# Designing a minibinder for a cupin type-2 domain-containing protein

The target is a cupin type-2 domain-containing protein from Actinomycetota.

Target sequence: MSLATRAAAPQFDIDGYEVHPLAVPSRGSSELAVWSISANPGAASVPHQHDREVVFVVVSGRMVARIDGERFEAAPGDAIIVPPKTDFALSNASADEPASLTVATTVGMQATVDGNSFPPPWTL

Starting binder sequence: GVEEAINNFLFSLKYYFKGLLTEEEKKEVEELRKTKDSLSQEEVLKRIYRLLMRAYERHKSEGIELVLKFVEEEIEEVRRRQ

Backbone model:
């Protein structure tokens, strides 16, 4: 049986984001890595790249994505599609309201920050 | 391999867990990144483990707890190859 409950998911905290792995190798997946993000008001990531396509689906609230310098505002139900090796930053569009997203990519994805490439620990 | 895993753990400390580290601990991470090639892989992993454990004792982060298990697995892997 392959059920990974949100209740048993460990929480990672970074840059005002609360991250919960959902389907990742340590929880039983082999090809896809899926996690949830709760973005506190004002949350903003540092600029980074991924070596794989990463898709963010907004569940609640509103998000701003900067992709190769272009700004996109995303609402619930929207998908933000980030190609590999593309400059990316994500922020909560609101200083007052939280937002949430589901994120999917492939197992083995590495993020690059300041010239250093590594898998985010919640994707292992 | 193990070298890649060490780099990943050090970067996780530098970037993903930095808000859970003291300023002295942030300096320890950076010093370890610079000097790791002069230490055995097992010693580097043990220093990473101790750093994570200190942060865990203060913050009880579930993410740190999981990464501690990954570090333990790498230490066991290094020992199996010796």

All structures and binding effects described here are computed, and only experiments could confirm them.

## 1. What does Y15M do in the binder's first helix?

Y15M ranks lower than the starting design, which remains the parent sequence. The tyrosine rests against target V113, whereas the methionine candidate cannot be placed reliably on the target. A flexible chain may be a poor substitute for the ring, but there are no dependable new contacts to compare.

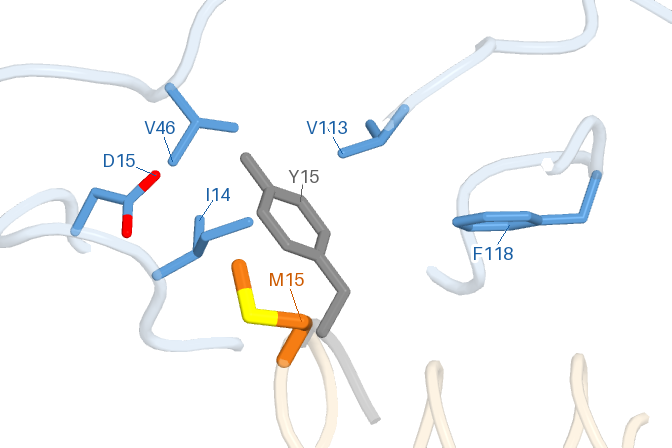
Y15M, with the old side chain in gray, the new one in orange and target residues, including V113 and F118, in blue. In every panel, a dashed line is a polar contact in that particular model; a bond that most other predictions lack is treated as absent in the text.

## 2. What happens when F11V shrinks a side chain one turn away?

F11V leaves the ranking about the same and is not kept. Phenylalanine touches target V113, N116 and F118, while valine reaches only F118. Binder Y15 gains packing and a hydrogen bond with target N116, which may offset the loss.

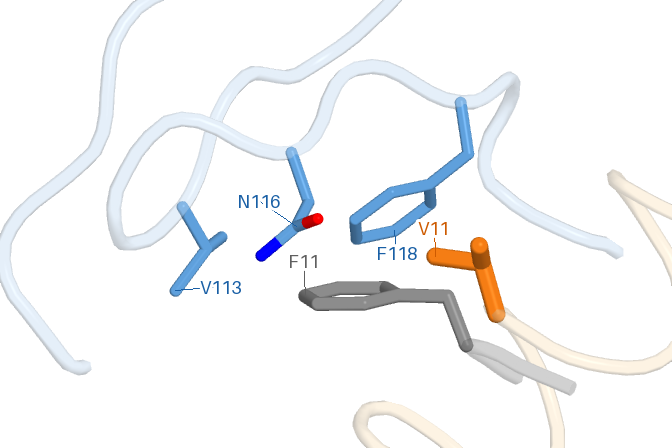
F11V beside target V113, N116 and F118.

## 3. How does L66F fare in the fourth helix?

L66F is predicted to boost binding greatly, and this candidate becomes the parent sequence. Leucine meets only target F12; phenylalanine also reaches P10, S26 and L124. The broader ring probably covers this largely nonpolar patch more fully. Elsewhere, binder Y15 gains a hydrogen bond to target N116, and binder E62 settles against target Q11.

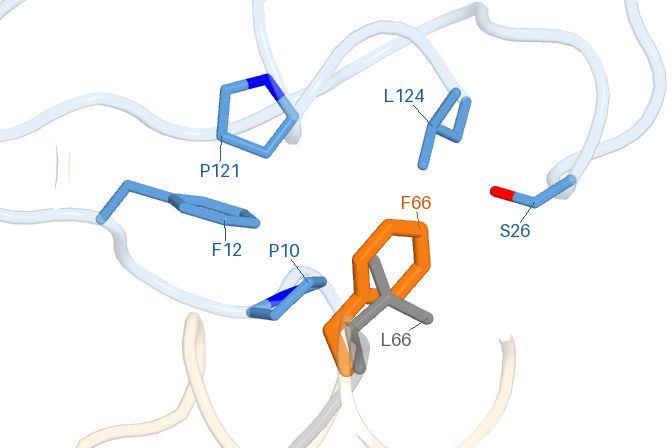
L66F among target P10, F12, S26 and L124.

## 4. What if F70R adds a charge farther along that helix?

With F70R, the candidate is predicted to bind worse, so the parent sequence stands. Both side chains lie against target L124. Arginine is less hydrophobic than phenylalanine, but the unchanged contact does not itself explain the drop.

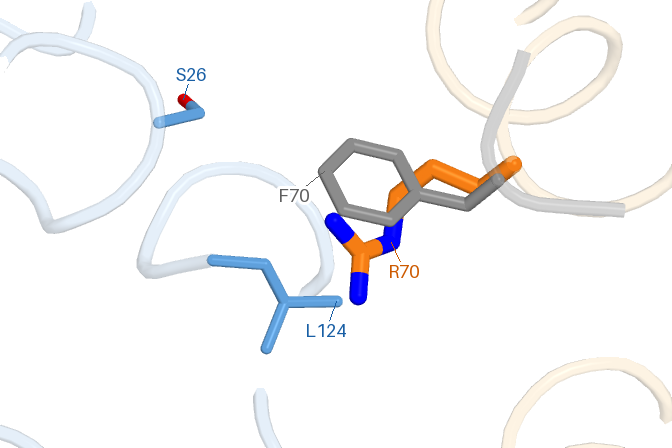
F70R near target S26 and L124.

## 5. What comes of trading a ring for an amide with F11N?

F11N ranks higher and joins the parent sequence. Asparagine touches target N116 and F118, just as phenylalanine does in this background. Around it, binder S12 and F17 gain contact with target P121, and binder Y15 with target N116. A compact polar residue may suit the neighboring target amide and let the helix sit more snugly.

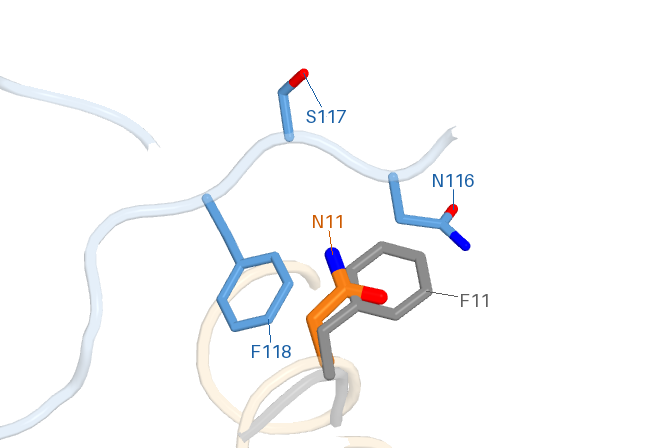
F11N beside target N116, S117 and F118.

## 6. How do S12T and F70R behave together?

The candidate with S12T and F70R is predicted to bind better, and both mutations are carried forward. Threonine adds a methyl group while keeping serine's contact with target P121, and arginine takes over the contact with target L124. Binder F17 loses target P121, and binder F66 loses target P10.

These contacts offer no clear reason for the gain. F70R alone ranks lower in an earlier background and S12T is never tested as a single mutation, so neither can take the credit.

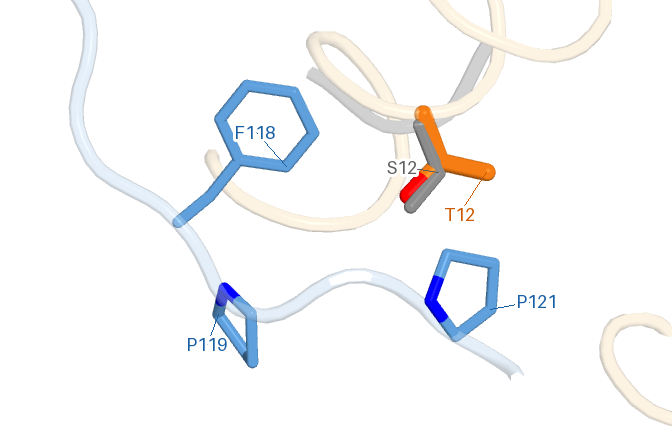
S12T near target F118, P119 and P121.

## 7. What follows from enlarging two side chains with N11H and F17W?

Together, N11H and F17W are predicted to diminish binding, and neither is kept. Histidine retains asparagine's contacts with target N116 and F118, while tryptophan keeps target F12 and adds I14. Reaching more of the target need not mean a better fit, though either mutation could be responsible.

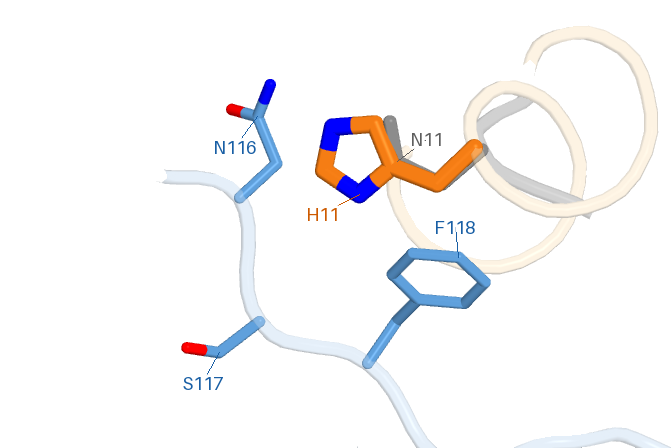
N11H beside target N116, S117 and F118.

## 8. How does a positive charge from L20K affect the first helix's fit?

Predicted binding hardly moves with L20K, so the parent sequence stays. Leucine only grazes target D13, whereas lysine forms a salt bridge with it. The cost of drawing both charges away from water may cancel their attraction.

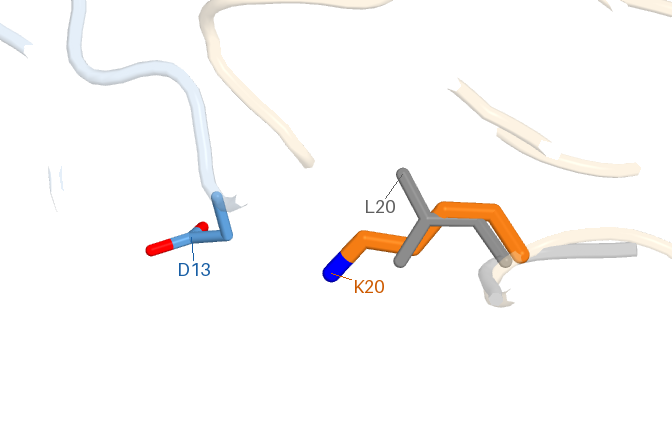
L20K next to target D13.

## 9. Does the more polar ring of F9H matter?

F9H ranks about level with the parent sequence and is set aside. Neither ring makes lasting contact with the target from this first-helix position, which probably explains the indifference.

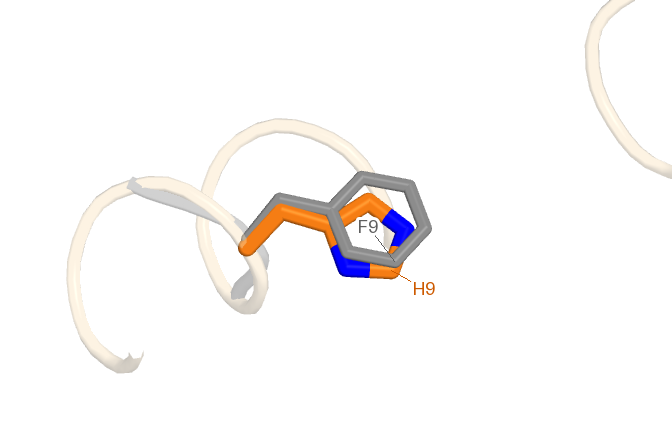
F9H, with no target residue close enough to draw.

## 10. What about T35I in the second helix?

T35I makes no appreciable difference to the ranking and is not adopted. Neither threonine nor isoleucine steadily touches the target, so the added hydrophobic surface appears to have no partner there.

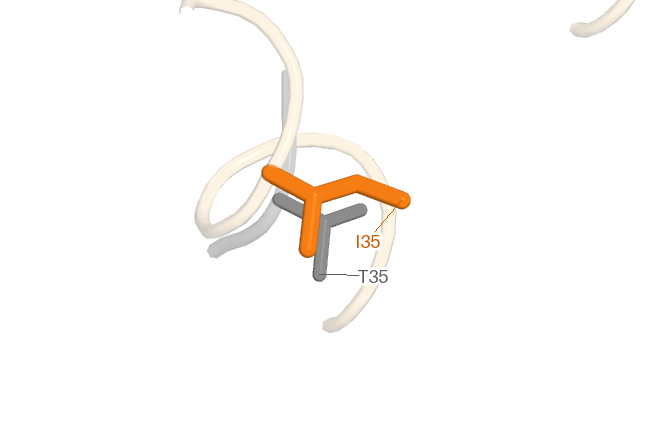
T35I, with no target residue within drawing range.

## 11. What does the hydroxyl added by F66Y change?

F66Y is predicted to bind worse, so phenylalanine stays. The original ring lies against target F12, S26 and L124. Tyrosine keeps F12 and hydrogen-bonds to the backbone of L124, but gives up the other packing, and binder R70 also loses target L124. The new bond apparently fails to repay the disturbed fit.

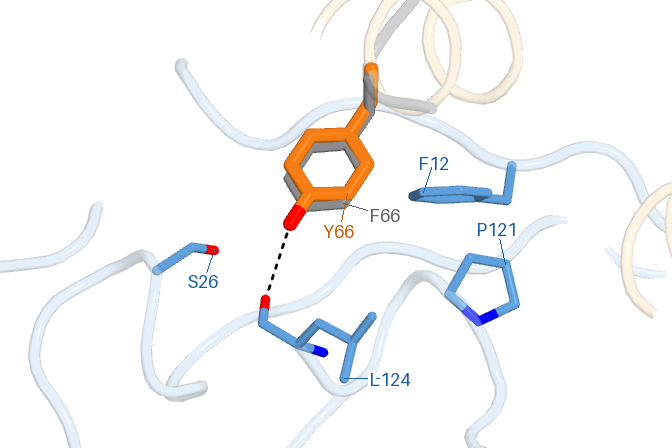
F66Y among target F12, S26, P121 and L124.

## 12. How does the interface respond to Y15R?

Y15R ranks far lower and is dropped. In the parent sequence, tyrosine nestles against target V113, D114, N116 and F118, with hydrogen bonds to D114 and N116. Arginine keeps V113 and F118 and forms a salt bridge with target D15, but loses those hydrogen-bond partners. The charge pair seems a poor exchange for a ring that combines packing with well-placed polar contacts.

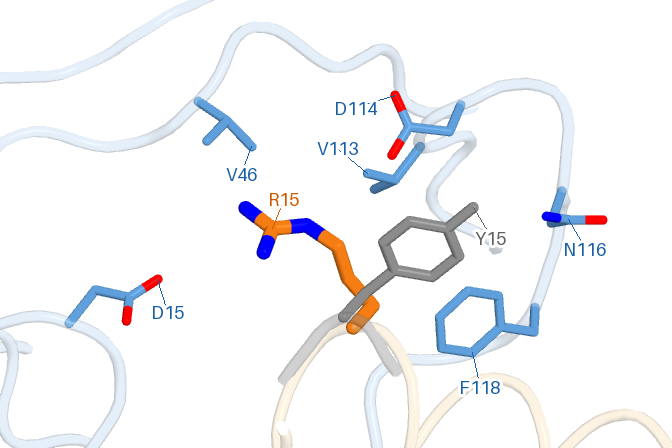
Y15R among target D15, V113, D114, N116 and F118.

## 13. What if S61Q lengthens a side chain in a binder loop?

The S61Q candidate is predicted to bind about as well as the parent sequence, which is retained. Serine only brushes target Q11 and D13. Glutamine rests against D13, and binder F17 picks up target I14, but these additions seem to contribute little.

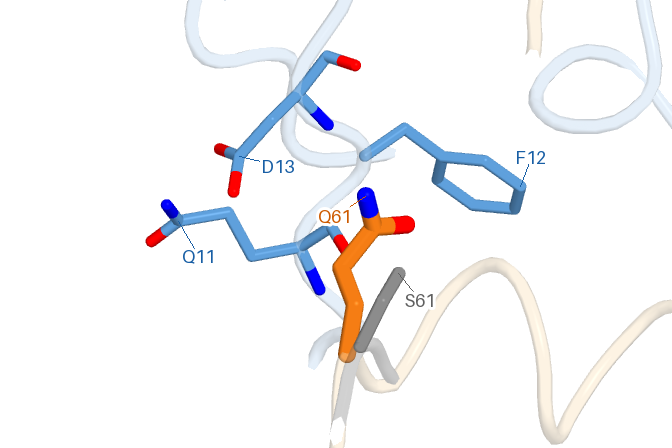
S61Q near target Q11, F12 and D13.

## 14. What happens when T12V swaps a hydroxyl for a methyl?

The ranking holds roughly steady with T12V, and threonine stays. Valine preserves the contact with target P121 and adds F118. Since the two side chains have similar shapes, the result suggests that the hydroxyl is dispensable.

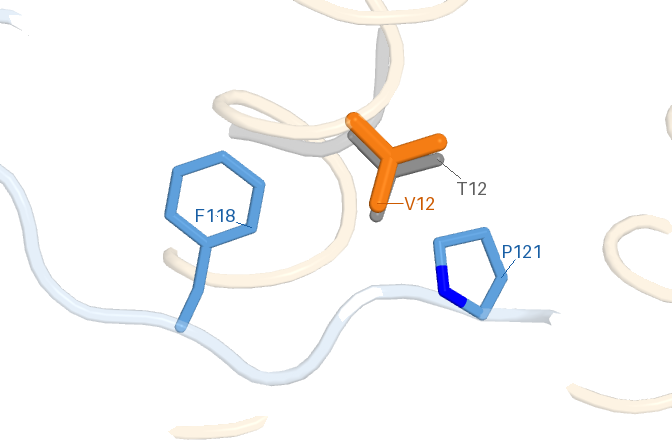
T12V beside target F118 and P121.

## 15. How do T12L and Y15H fare as a pair?

T12L with Y15H is predicted to diminish binding sharply, and both are discarded. Leucine keeps target P121 and adds F118. Histidine retains target V113, F118 and the hydrogen bond to N116, but loses D114 altogether and no longer packs against N116. Binder F17 also parts from target F12.

The loss of target D114 echoes Y15R, although leucine's bulk could contribute too, and this candidate cannot separate the effects.

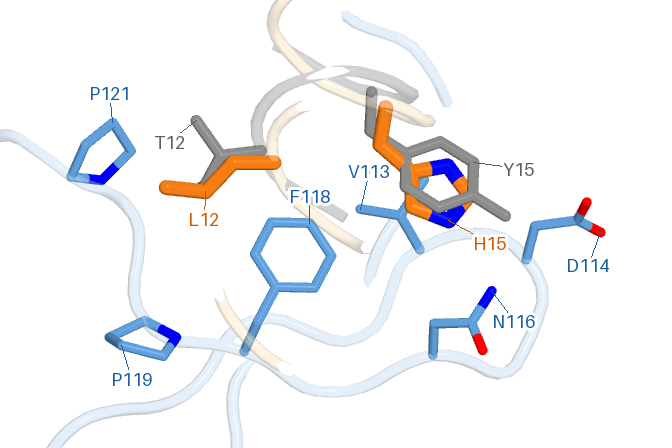
Y15H and T12L with target V113, D114, N116, F118 and P121.

## 16. Does removing a charge with E4Q have an effect?

E4Q leaves predicted binding essentially unchanged and is not carried forward. Near the start of the first helix, glutamate only skims target Q110, and glutamine has no persistent contact. There is probably little interaction to lose.

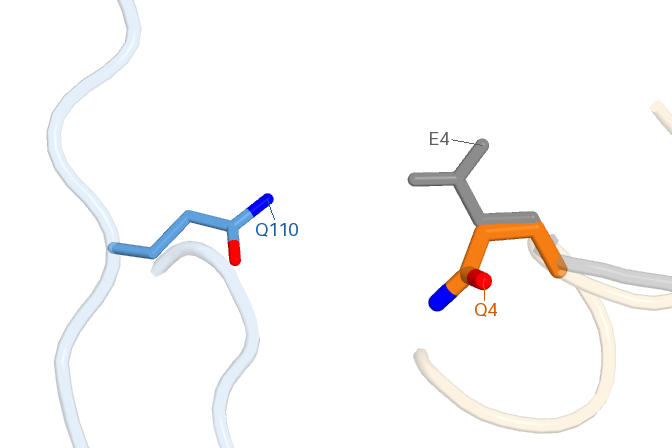
E4Q near target Q110.

## 17. What results from the polar-for-polar exchange N11T?

N11T is predicted to bind far worse, so asparagine remains. Threonine holds on to target F118 but loses N116, perhaps because it has less reach. Yet F11V also loses N116 without a penalty in the starting design, so this contact alone does not explain the size of the drop; the surrounding sequence probably matters.

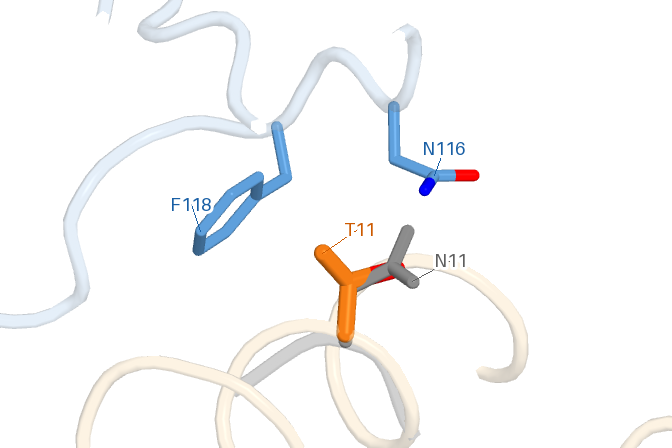
N11T beside target N116 and F118.

## 18. What if N11F and R70F restore two starting residues?

The N11F and R70F candidate ranks lower, leaving the parent sequence in place. Binder position 11 still touches target N116 and F118, position 70 still meets target L124, and binder F66 regains target P10. The contacts do not account for the decline. It agrees with the earlier gain from F11N, but the share of each mutation is unknown.

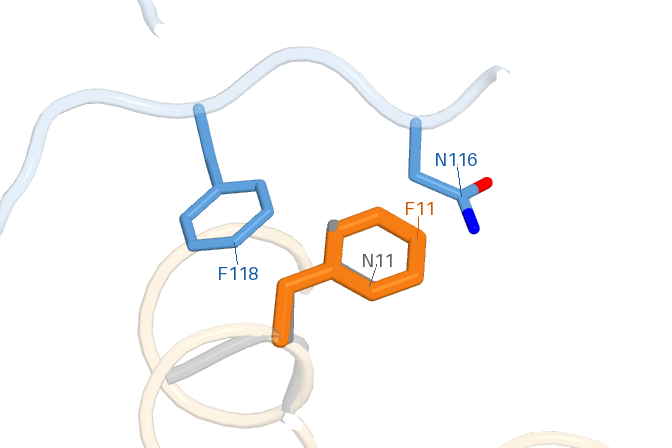
N11F beside target N116 and F118.

## The final design

Candidate 6 is the best overall, carrying F11N, S12T, L66F and F70R. It ranks far higher than the starting design, and its interface is predicted with confidence.

Final binder sequence: GVEEAINNFLNTLKYYFKGLLTEEEKKEVEELRKTKDSLSQEEVLKRIYRLLMRAYERHKSEGIEFVLKRVEEEIEEVRRRQ

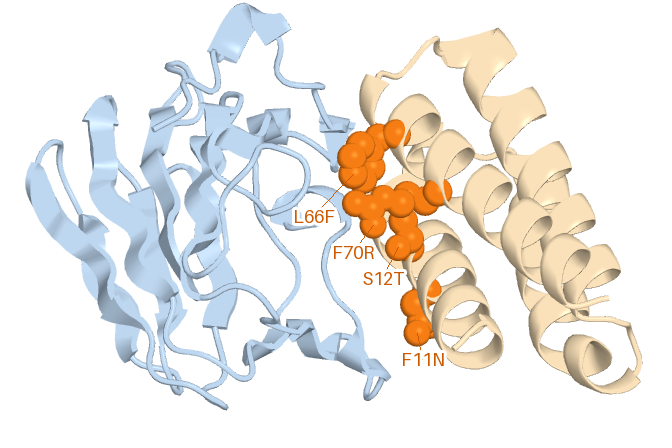
The final complex, with the target in pale blue, the binder in pale orange and side chains that differ from the start as orange spheres.

## What this target wants from a binder

In the binder's first helix, the predictions favor tyrosine at position 15, packed against target V113 and F118 and hydrogen-bonded to D114 and N116. They prefer asparagine at position 11, beside target N116 and F118, and accept either threonine or valine at position 12, against target P121.

In the fourth helix, they favor phenylalanine at position 66, spanning target F12, S26 and L124. Binder R70 also meets L124, though the evidence for arginine is mixed.

Other contacts persist without being tested individually. Binder Y16 lies against target I14, F118, P120, P121 and W122, binder N8 against target P119, and binder F17 against target F12. Binder E62 and G63 hydrogen-bond to the backbone of target Q11.

The predictions argue against methionine or arginine at binder position 15, threonine at 11 and tyrosine at 66, as well as the pairs N11H with F17W and T12L with Y15H. The mutations tried at positions 4, 9, 20, 35 and 61 change little. Overall, the predictions favor preserving a close fit over trading it for a new salt bridge or hydrogen bond.